# Tuning a minibinder against an HxlR-type protein

Our target is an HTH hxlR-type domain-containing protein from Pseudomonadota. The site we care about is mostly helical, with a few loop residues, and it mixes hydrophobic side chains with polar and charged ones.

Here is the target: MSVTHTDVRHYASLEPCGSTDHVDCGLRLVLDRLGEQWTVMTLAELSVGPRRYRELERSLDGISQRMMTLTLRRLERDGHVLRHVTPTVPPSVTYELSPLGRSFASQVAALVGWSAQVKSAKEAAQNDFDRHGQK

And here is our starting binder, 73 residues long: PSPARRRRKRRMARIVRRYLARYLGEDLAKEFVDTAERSLADGFAMAERIAKERGSPELGIILKIILFIMATA

This is the structural model for those sequences.
Amino acid sequence: MSVTHTDVRHYASLEPCGSTDHVDCGLRLVLDRLGEQWTVMTLAELSVGPRRYRELERSLDGISQRMMTLTLRRLERDGHVLRHVTPTVPPSVTYELSPLGRSFASQVAALVGWSAQVKSAKEAAQNDFDRHGQK
Amino acid sequence: PSPARRRRKRRMARIVRRYLARYLGEDLAKEFVDTAERSLADGFAMAERIAKERGSPELGIILKIILFIMATA
Repeated sequence: MSVTHTDVRHYASLEPCGSTDHVDCGLRLVLDRLGEQWTVMTLAELSVGPRRYRELERSLDGISQRMMTLTLRRLERDGHVLRHVTPTVPPSVTYELSPLGRSFASQVAALVGWSAQVKSAKEAAQNDFDRHGQK
Repeated sequence: PSPARRRRKRRMARIVRRYLARYLGEDLAKEFVDTAERSLADGFAMAERIAKERGSPELGIILKIILFIMATA
């Protein structure tokens, strides 16, 4: 393996975060996932425990099979979901949150808490600005 | 808001309520959704109360994630 000429990425700020991300270190991807209704619903359901594909589909009433498949592939690729295959006939497939996926779910919950907590402070700031910024 | 956005929000509320009924029962799920629609902060407080009463931190996480979905729909 020719590691030496590609190892620049292993040193601090010699290359931006990730091979395709410069300043955001994957933040845009995170924000995109948070905007995907079915992705966030799937995180919620898997927070309970492992699920088979049909159990997820049934719990997430209204999701298409195409959307469920895309959602699970994205979450697996991002490292949030682990896919387990038991070699039965037909194969039995189960999904669960990885430790990273559980961390992500916790961050979503924490963001809601922060937003609810700071509402009064934000309203006070807006009122002050409106009173003193009218001129 | 636009008529299309209002329809999307109503659809989302139905989806969420049906989903939560599996964990809370239909009456409490409706109460949670109605509370959250009026006030995110009240919904969050309710999520924490339910999680504490049920002894389930995981249910608390679920309810808070649902609040995220409702607020961003």

The binder meets the site with helices 1, 3 and 4. Each step mutates the best design so far, which we call the baseline. All the structures and binding changes come from computation, and nothing is measured in the lab.

## Step 1: I65Y

I65Y is predicted to impair binding. On helix 4, I65 rests against the target's V40, A44, A105 and V108. Tyrosine adds target L43, but the binder's F68 loses target V40 and its I69 loses target M41. Perhaps the bulky ring displaces its neighbours. We keep isoleucine.

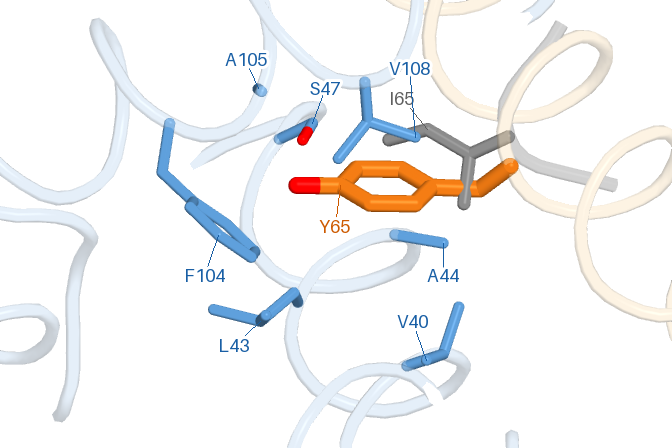
I65Y, with the old side chain in gray, the new one in orange, and target residues including V40, L43 and V108 in blue. Here and below, any dashes link polar atoms that lie close in one sampled model; only those that persist from model to model count as bonds in the text.

## Step 2: I15M and R22P

Once I15M and R22P are made, the binder is expected to grip about as tightly as the baseline. Both sit on helix 1. Methionine keeps target M41 but drops W38, while proline gives up arginine's salt bridge to target E45 and hydrogen bond to S59. The binder's I66 now reaches target M41, which may compensate. Neither mutation is kept.

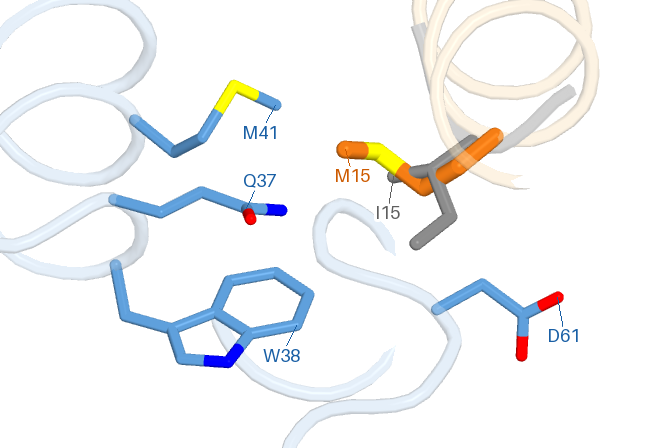
I15M beside target Q37, W38, M41 and D61.

## Step 3: Y19M and R22I

When Y19M and R22I are introduced, the predicted complex is far weaker. Y19, on helix 1, normally lies against target M41, S59 and L60 and hydrogen-bonds to E45, which is also R22's partner. Neither new side chain can make those polar bonds. That is a plausible cause, but the variant cannot be placed reliably on the target, so we cannot check. The baseline stands.

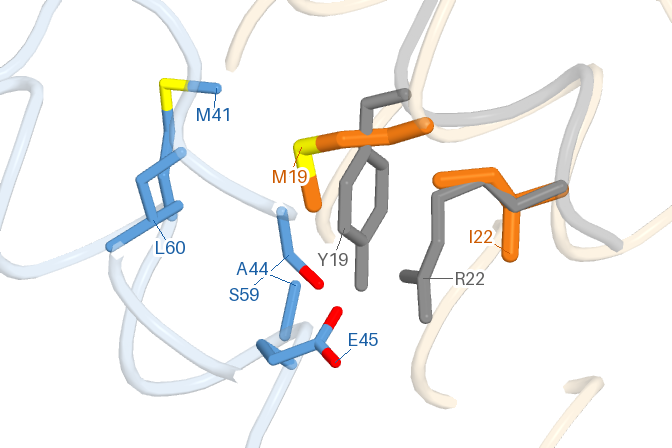
Y19M and R22I with target M41, E45, S59 and L60.

## Step 4: R11K and Y19F

Next come R11K and Y19F, and this binder is predicted to bind more weakly than the baseline. On helix 1, R11 only grazes target Q37 and G62, and lysine makes no lasting contact. Phenylalanine preserves tyrosine's packing and adds target A44, but lacks the hydroxyl that bonds to E45. That loss may matter here, though we cannot separate the mutations. We drop both.

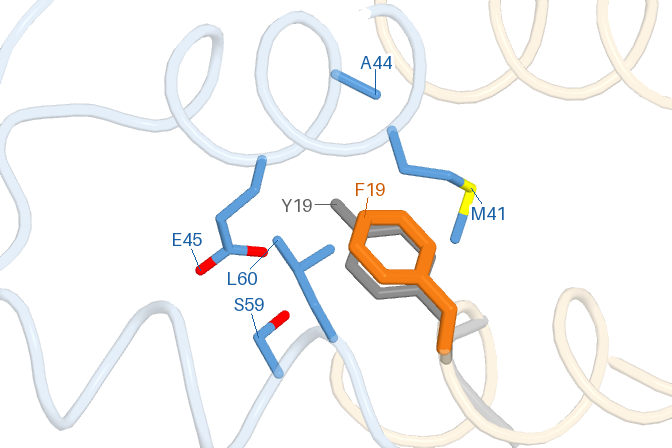
Y19F among target M41, A44, E45, S59 and L60.

## Step 5: Y19F and R22K

Y19F with R22K probably impairs binding, the prediction says. Lysine retains the salt bridge to target E45 and the hydrogen bond to S59. Phenylalanine again forfeits the hydrogen bonds to target E45, and this time loses S59 and L60 too, suggesting a less secure seat for helix 1. The baseline stays.

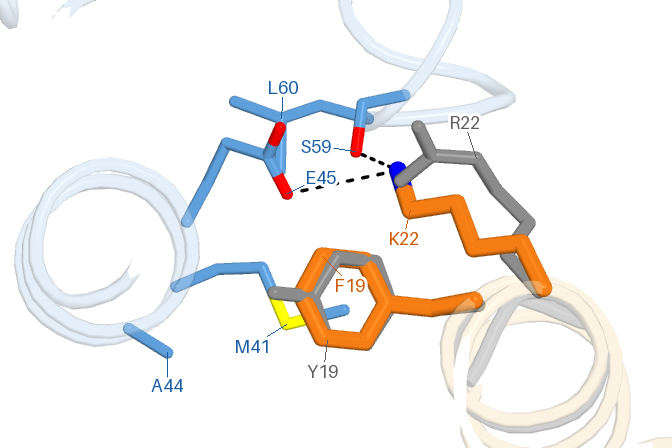
Y19F and R22K near target M41, E45 and S59.

## Step 6: Y19N and F68V

With Y19N and F68V in place, the modelled grip is far looser than the baseline's. F68, on helix 4, normally covers the target's hydrophobic L34, V40, V108 and V112. Removing both aromatic rings probably costs much packing, although we have no trustworthy structure to show it. Neither goes forward.

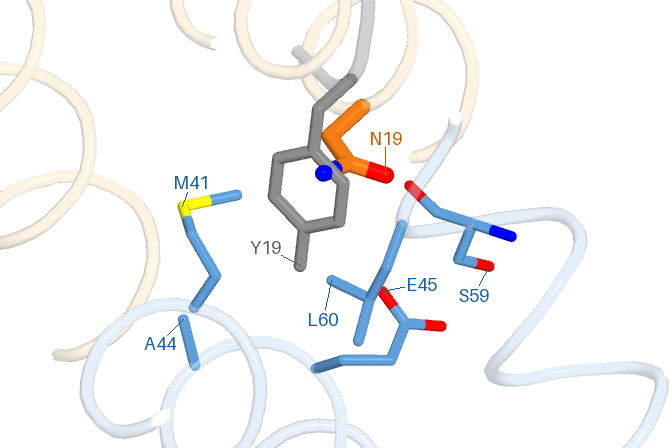
Y19N with target M41, E45, S59 and L60.

## Step 7: I69L

When I69L is introduced, the predicted complex is tighter. At this helix 4 position, both side chains touch target V40 and M41. Elsewhere, the binder's Y23 gains a hydrogen bond to target R51. Leucine branches farther from the backbone and generally suits helices better, so it may fit this hydrophobic surface more comfortably. I69L joins the baseline.

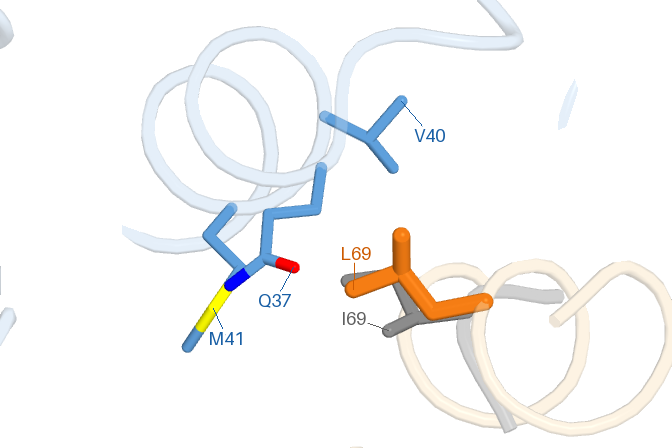
I69L against target Q37, V40 and M41.

## Step 8: I65L and I66M

Now take I65L and I66M: this binder is expected to bind more strongly than the baseline. On helix 4, leucine keeps target L43, A44 and V108 but releases A105. I66 has no stable partner, whereas the longer methionine reaches target M41. The new packing may outweigh the losses, which include Y23's bond to target R51 and Y19's packing against target E45. We keep both, without knowing each one's share.

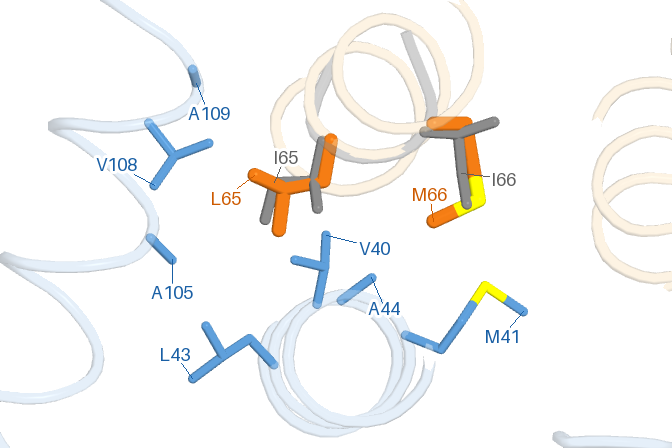
I65L and I66M with target M41, L43, A44 and V108.

## Step 9: I15S and R22T

I15S with R22T is predicted to impair binding severely. Serine loses target M41, and threonine loses target E45 and S59. Remember that step 2 tolerates losing R22 while position 15 stays hydrophobic. Giving up both holds may be too much, or these small polar residues may destabilize helix 1. We discard the pair.

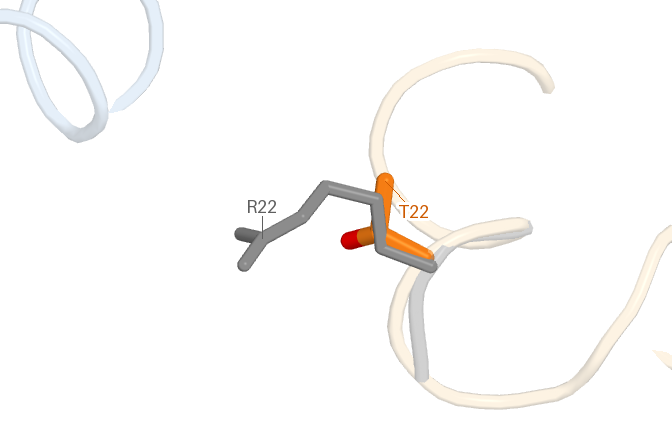
R22T, with the old binder laid onto the new pose and no target residue near enough to draw.

## Step 10: F44V and I62Q

Once F44V and I62Q are made, the binder is predicted to hold on more tightly than the baseline. Valine, on helix 3, meets target V112 and G113, just as phenylalanine does. Glutamine, on helix 4, likewise keeps target A44 and V48. These unchanged partners don't explain the gain.

Around them, the binder's Y23 regains target R51, its I61 shifts from target S47 to A105 and S106, and its L40 leaves target V112. Perhaps the whole binder settles differently. Both mutations go forward.

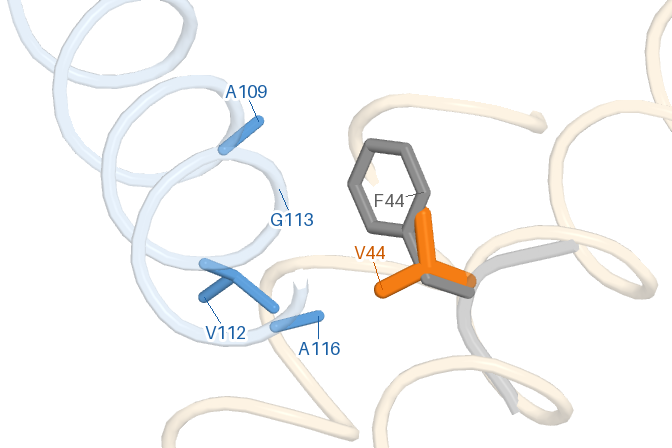
F44V facing target A109, V112, G113 and A116.

## Step 11: R5K and I61V

When R5K and I61V are introduced, the computed binding is essentially no different. Position 5, on helix 1, has no steady partner either way. On helix 4, the shorter valine loses target S106 but keeps A105 and A109, which seems to be enough. We leave the baseline alone.

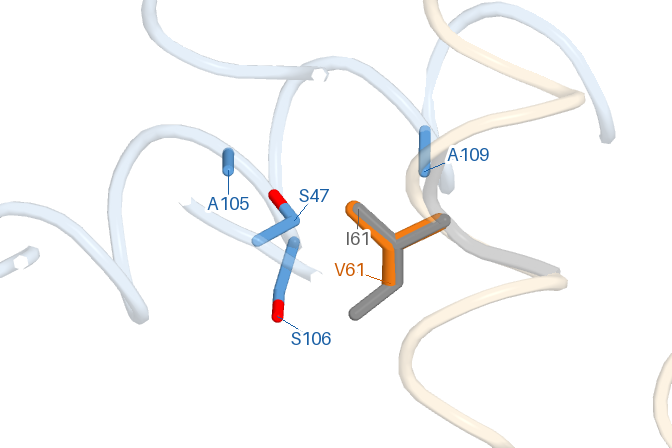
I61V near target S47, A105, S106 and A109.

## Step 12: V44I and E58T

We turn to V44I and E58T, where predicted binding is weaker than the baseline's. Isoleucine keeps target V112 but loses G113. Threonine, on helix 4, touches target S47 and V48 as glutamate does, but without the charge. Although the binder's I15 gains target M41, its I61 loses target S106 and A109, and its L67 loses target V112. Helix 4 may sit less snugly, through either mutation. We take neither.

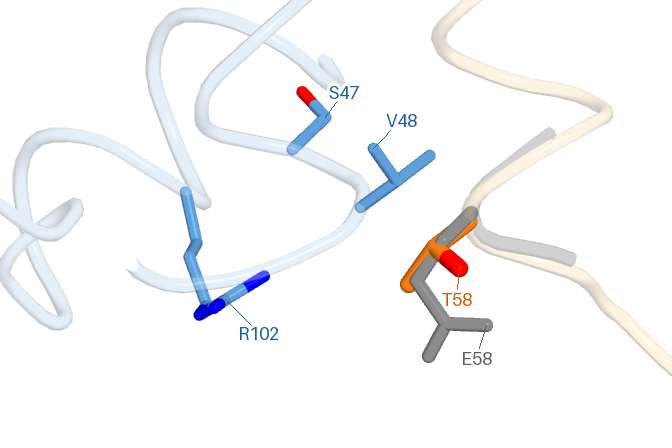
E58T beside target S47, V48 and R102.

## Step 13: I15Y

I15Y is expected to make no real difference to binding. In this baseline, I15 only brushes target Q37 and M41. Tyrosine lies against target W38, M41 and D61 and hydrogen-bonds to the D61 backbone. The binder's R22 recovers its salt bridge to target E45, while Y19 loses its bond to that residue's backbone. Gains and costs may cancel, and isoleucine stays.

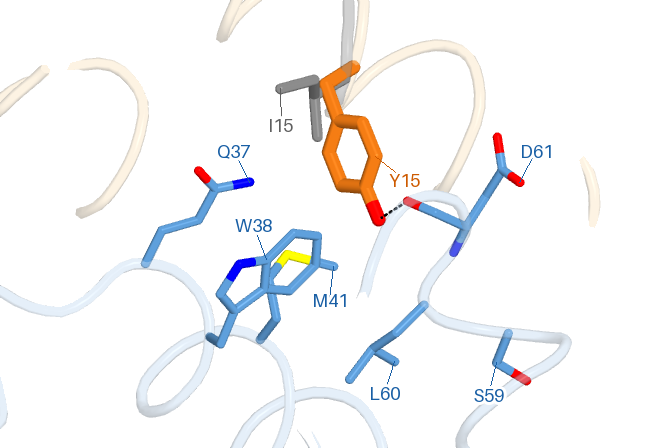
I15Y with target Q37, W38, M41 and D61.

## Step 14: I61Q

Once I61Q is made, the modelled grip is about as tight as the baseline's. Glutamine keeps target A105, loses A109, and hydrogen-bonds to S47 and the S106 backbone. A polar group must shed water to make such bonds, which may offset their benefit. We stay with isoleucine.

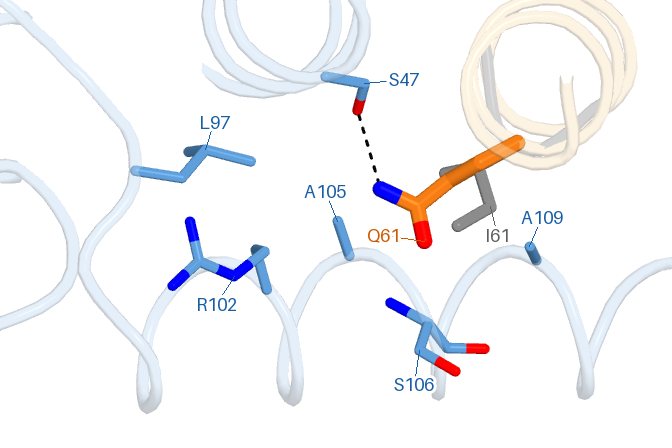
I61Q among target S47, A105, S106 and A109.

## Step 15: Y19F and A45K

When Y19F and A45K are introduced, the predicted complex is about as tight as before. Position 45, on helix 3, makes no lasting contact in either form. Phenylalanine loses the hydrogen bonds to target E45 but adds packing against A44 and E45.

Meanwhile, the binder's Q62 bonds to the backbone of target A44, and its I15 and L69 reach target M41 and Q37, respectively. These gains may cover the loss. Compare steps 4 and 5: the hydroxyl's value seems to depend on the surrounding sequence. Neither mutation is kept.

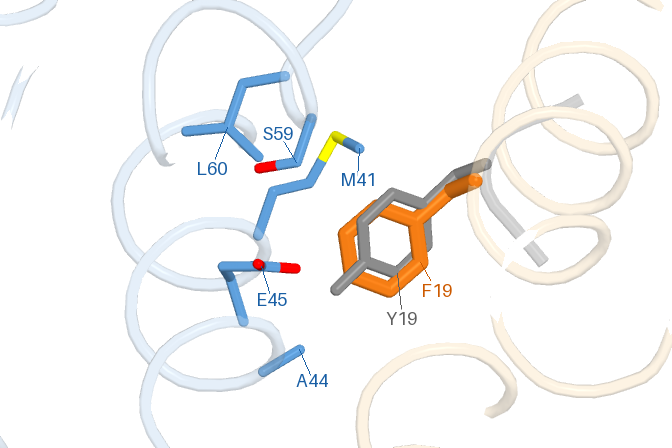
Y19F against target M41, A44, E45, S59 and L60.

## Step 16: A41S

Consider A41S: this binder is predicted to bind about as strongly as the baseline. On helix 3, alanine scarcely reaches target A116, while serine hydrogen-bonds to its backbone. That bond may simply replace one with water. Alanine stays.

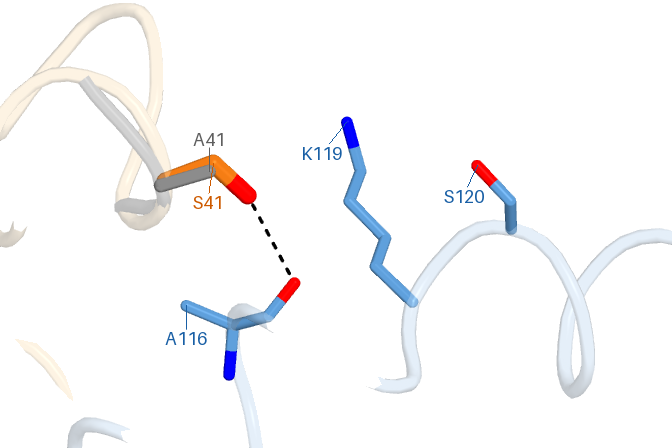
A41S near target A116, K119 and S120.

## What this target wants

The best design is the one from step 10, carrying F44V, I62Q, I65L, I66M and I69L. It is predicted to bind far better than the start, with a confidently modelled interface.

Here is its sequence: PSPARRRRKRRMARIVRRYLARYLGEDLAKEFVDTAERSLADGVAMAERIAKERGSPELGIQLKLMLFLMATA

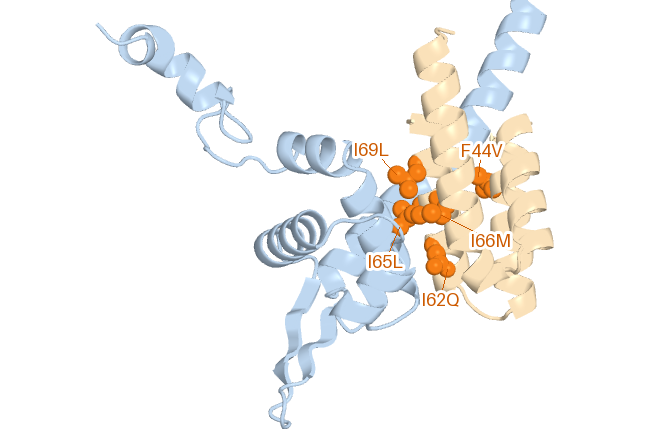
The final complex, with the target pale blue, the binder pale orange, and side chains that differ from the start as orange spheres.

The predictions favor a hydrophobic face on helix 4. The binder's L65, M66, F68 and L69 cover the target surface around V40, M41, A44 and V108, while its L67 and V44 meet target V112. Leucine is preferred to isoleucine at position 69, and position 65 does better with an aliphatic side chain than with tyrosine. L65 with M66, and V44 with Q62, are supported only as pairs.

On helix 1, the predictions favor an aromatic ring at position 19, with tyrosine the safer choice beside target E45. The binder's Y23, never varied here, bonds to target E45 and R51. Avoid giving up R22 together with the ring at 19 or the hydrophobic side chain at 15, and avoid shrinking 19 and 68 together.

Finally, an extra hydrogen bond is not automatically a gain: those from binder positions 15, 41 and 61 leave predicted binding about where it is.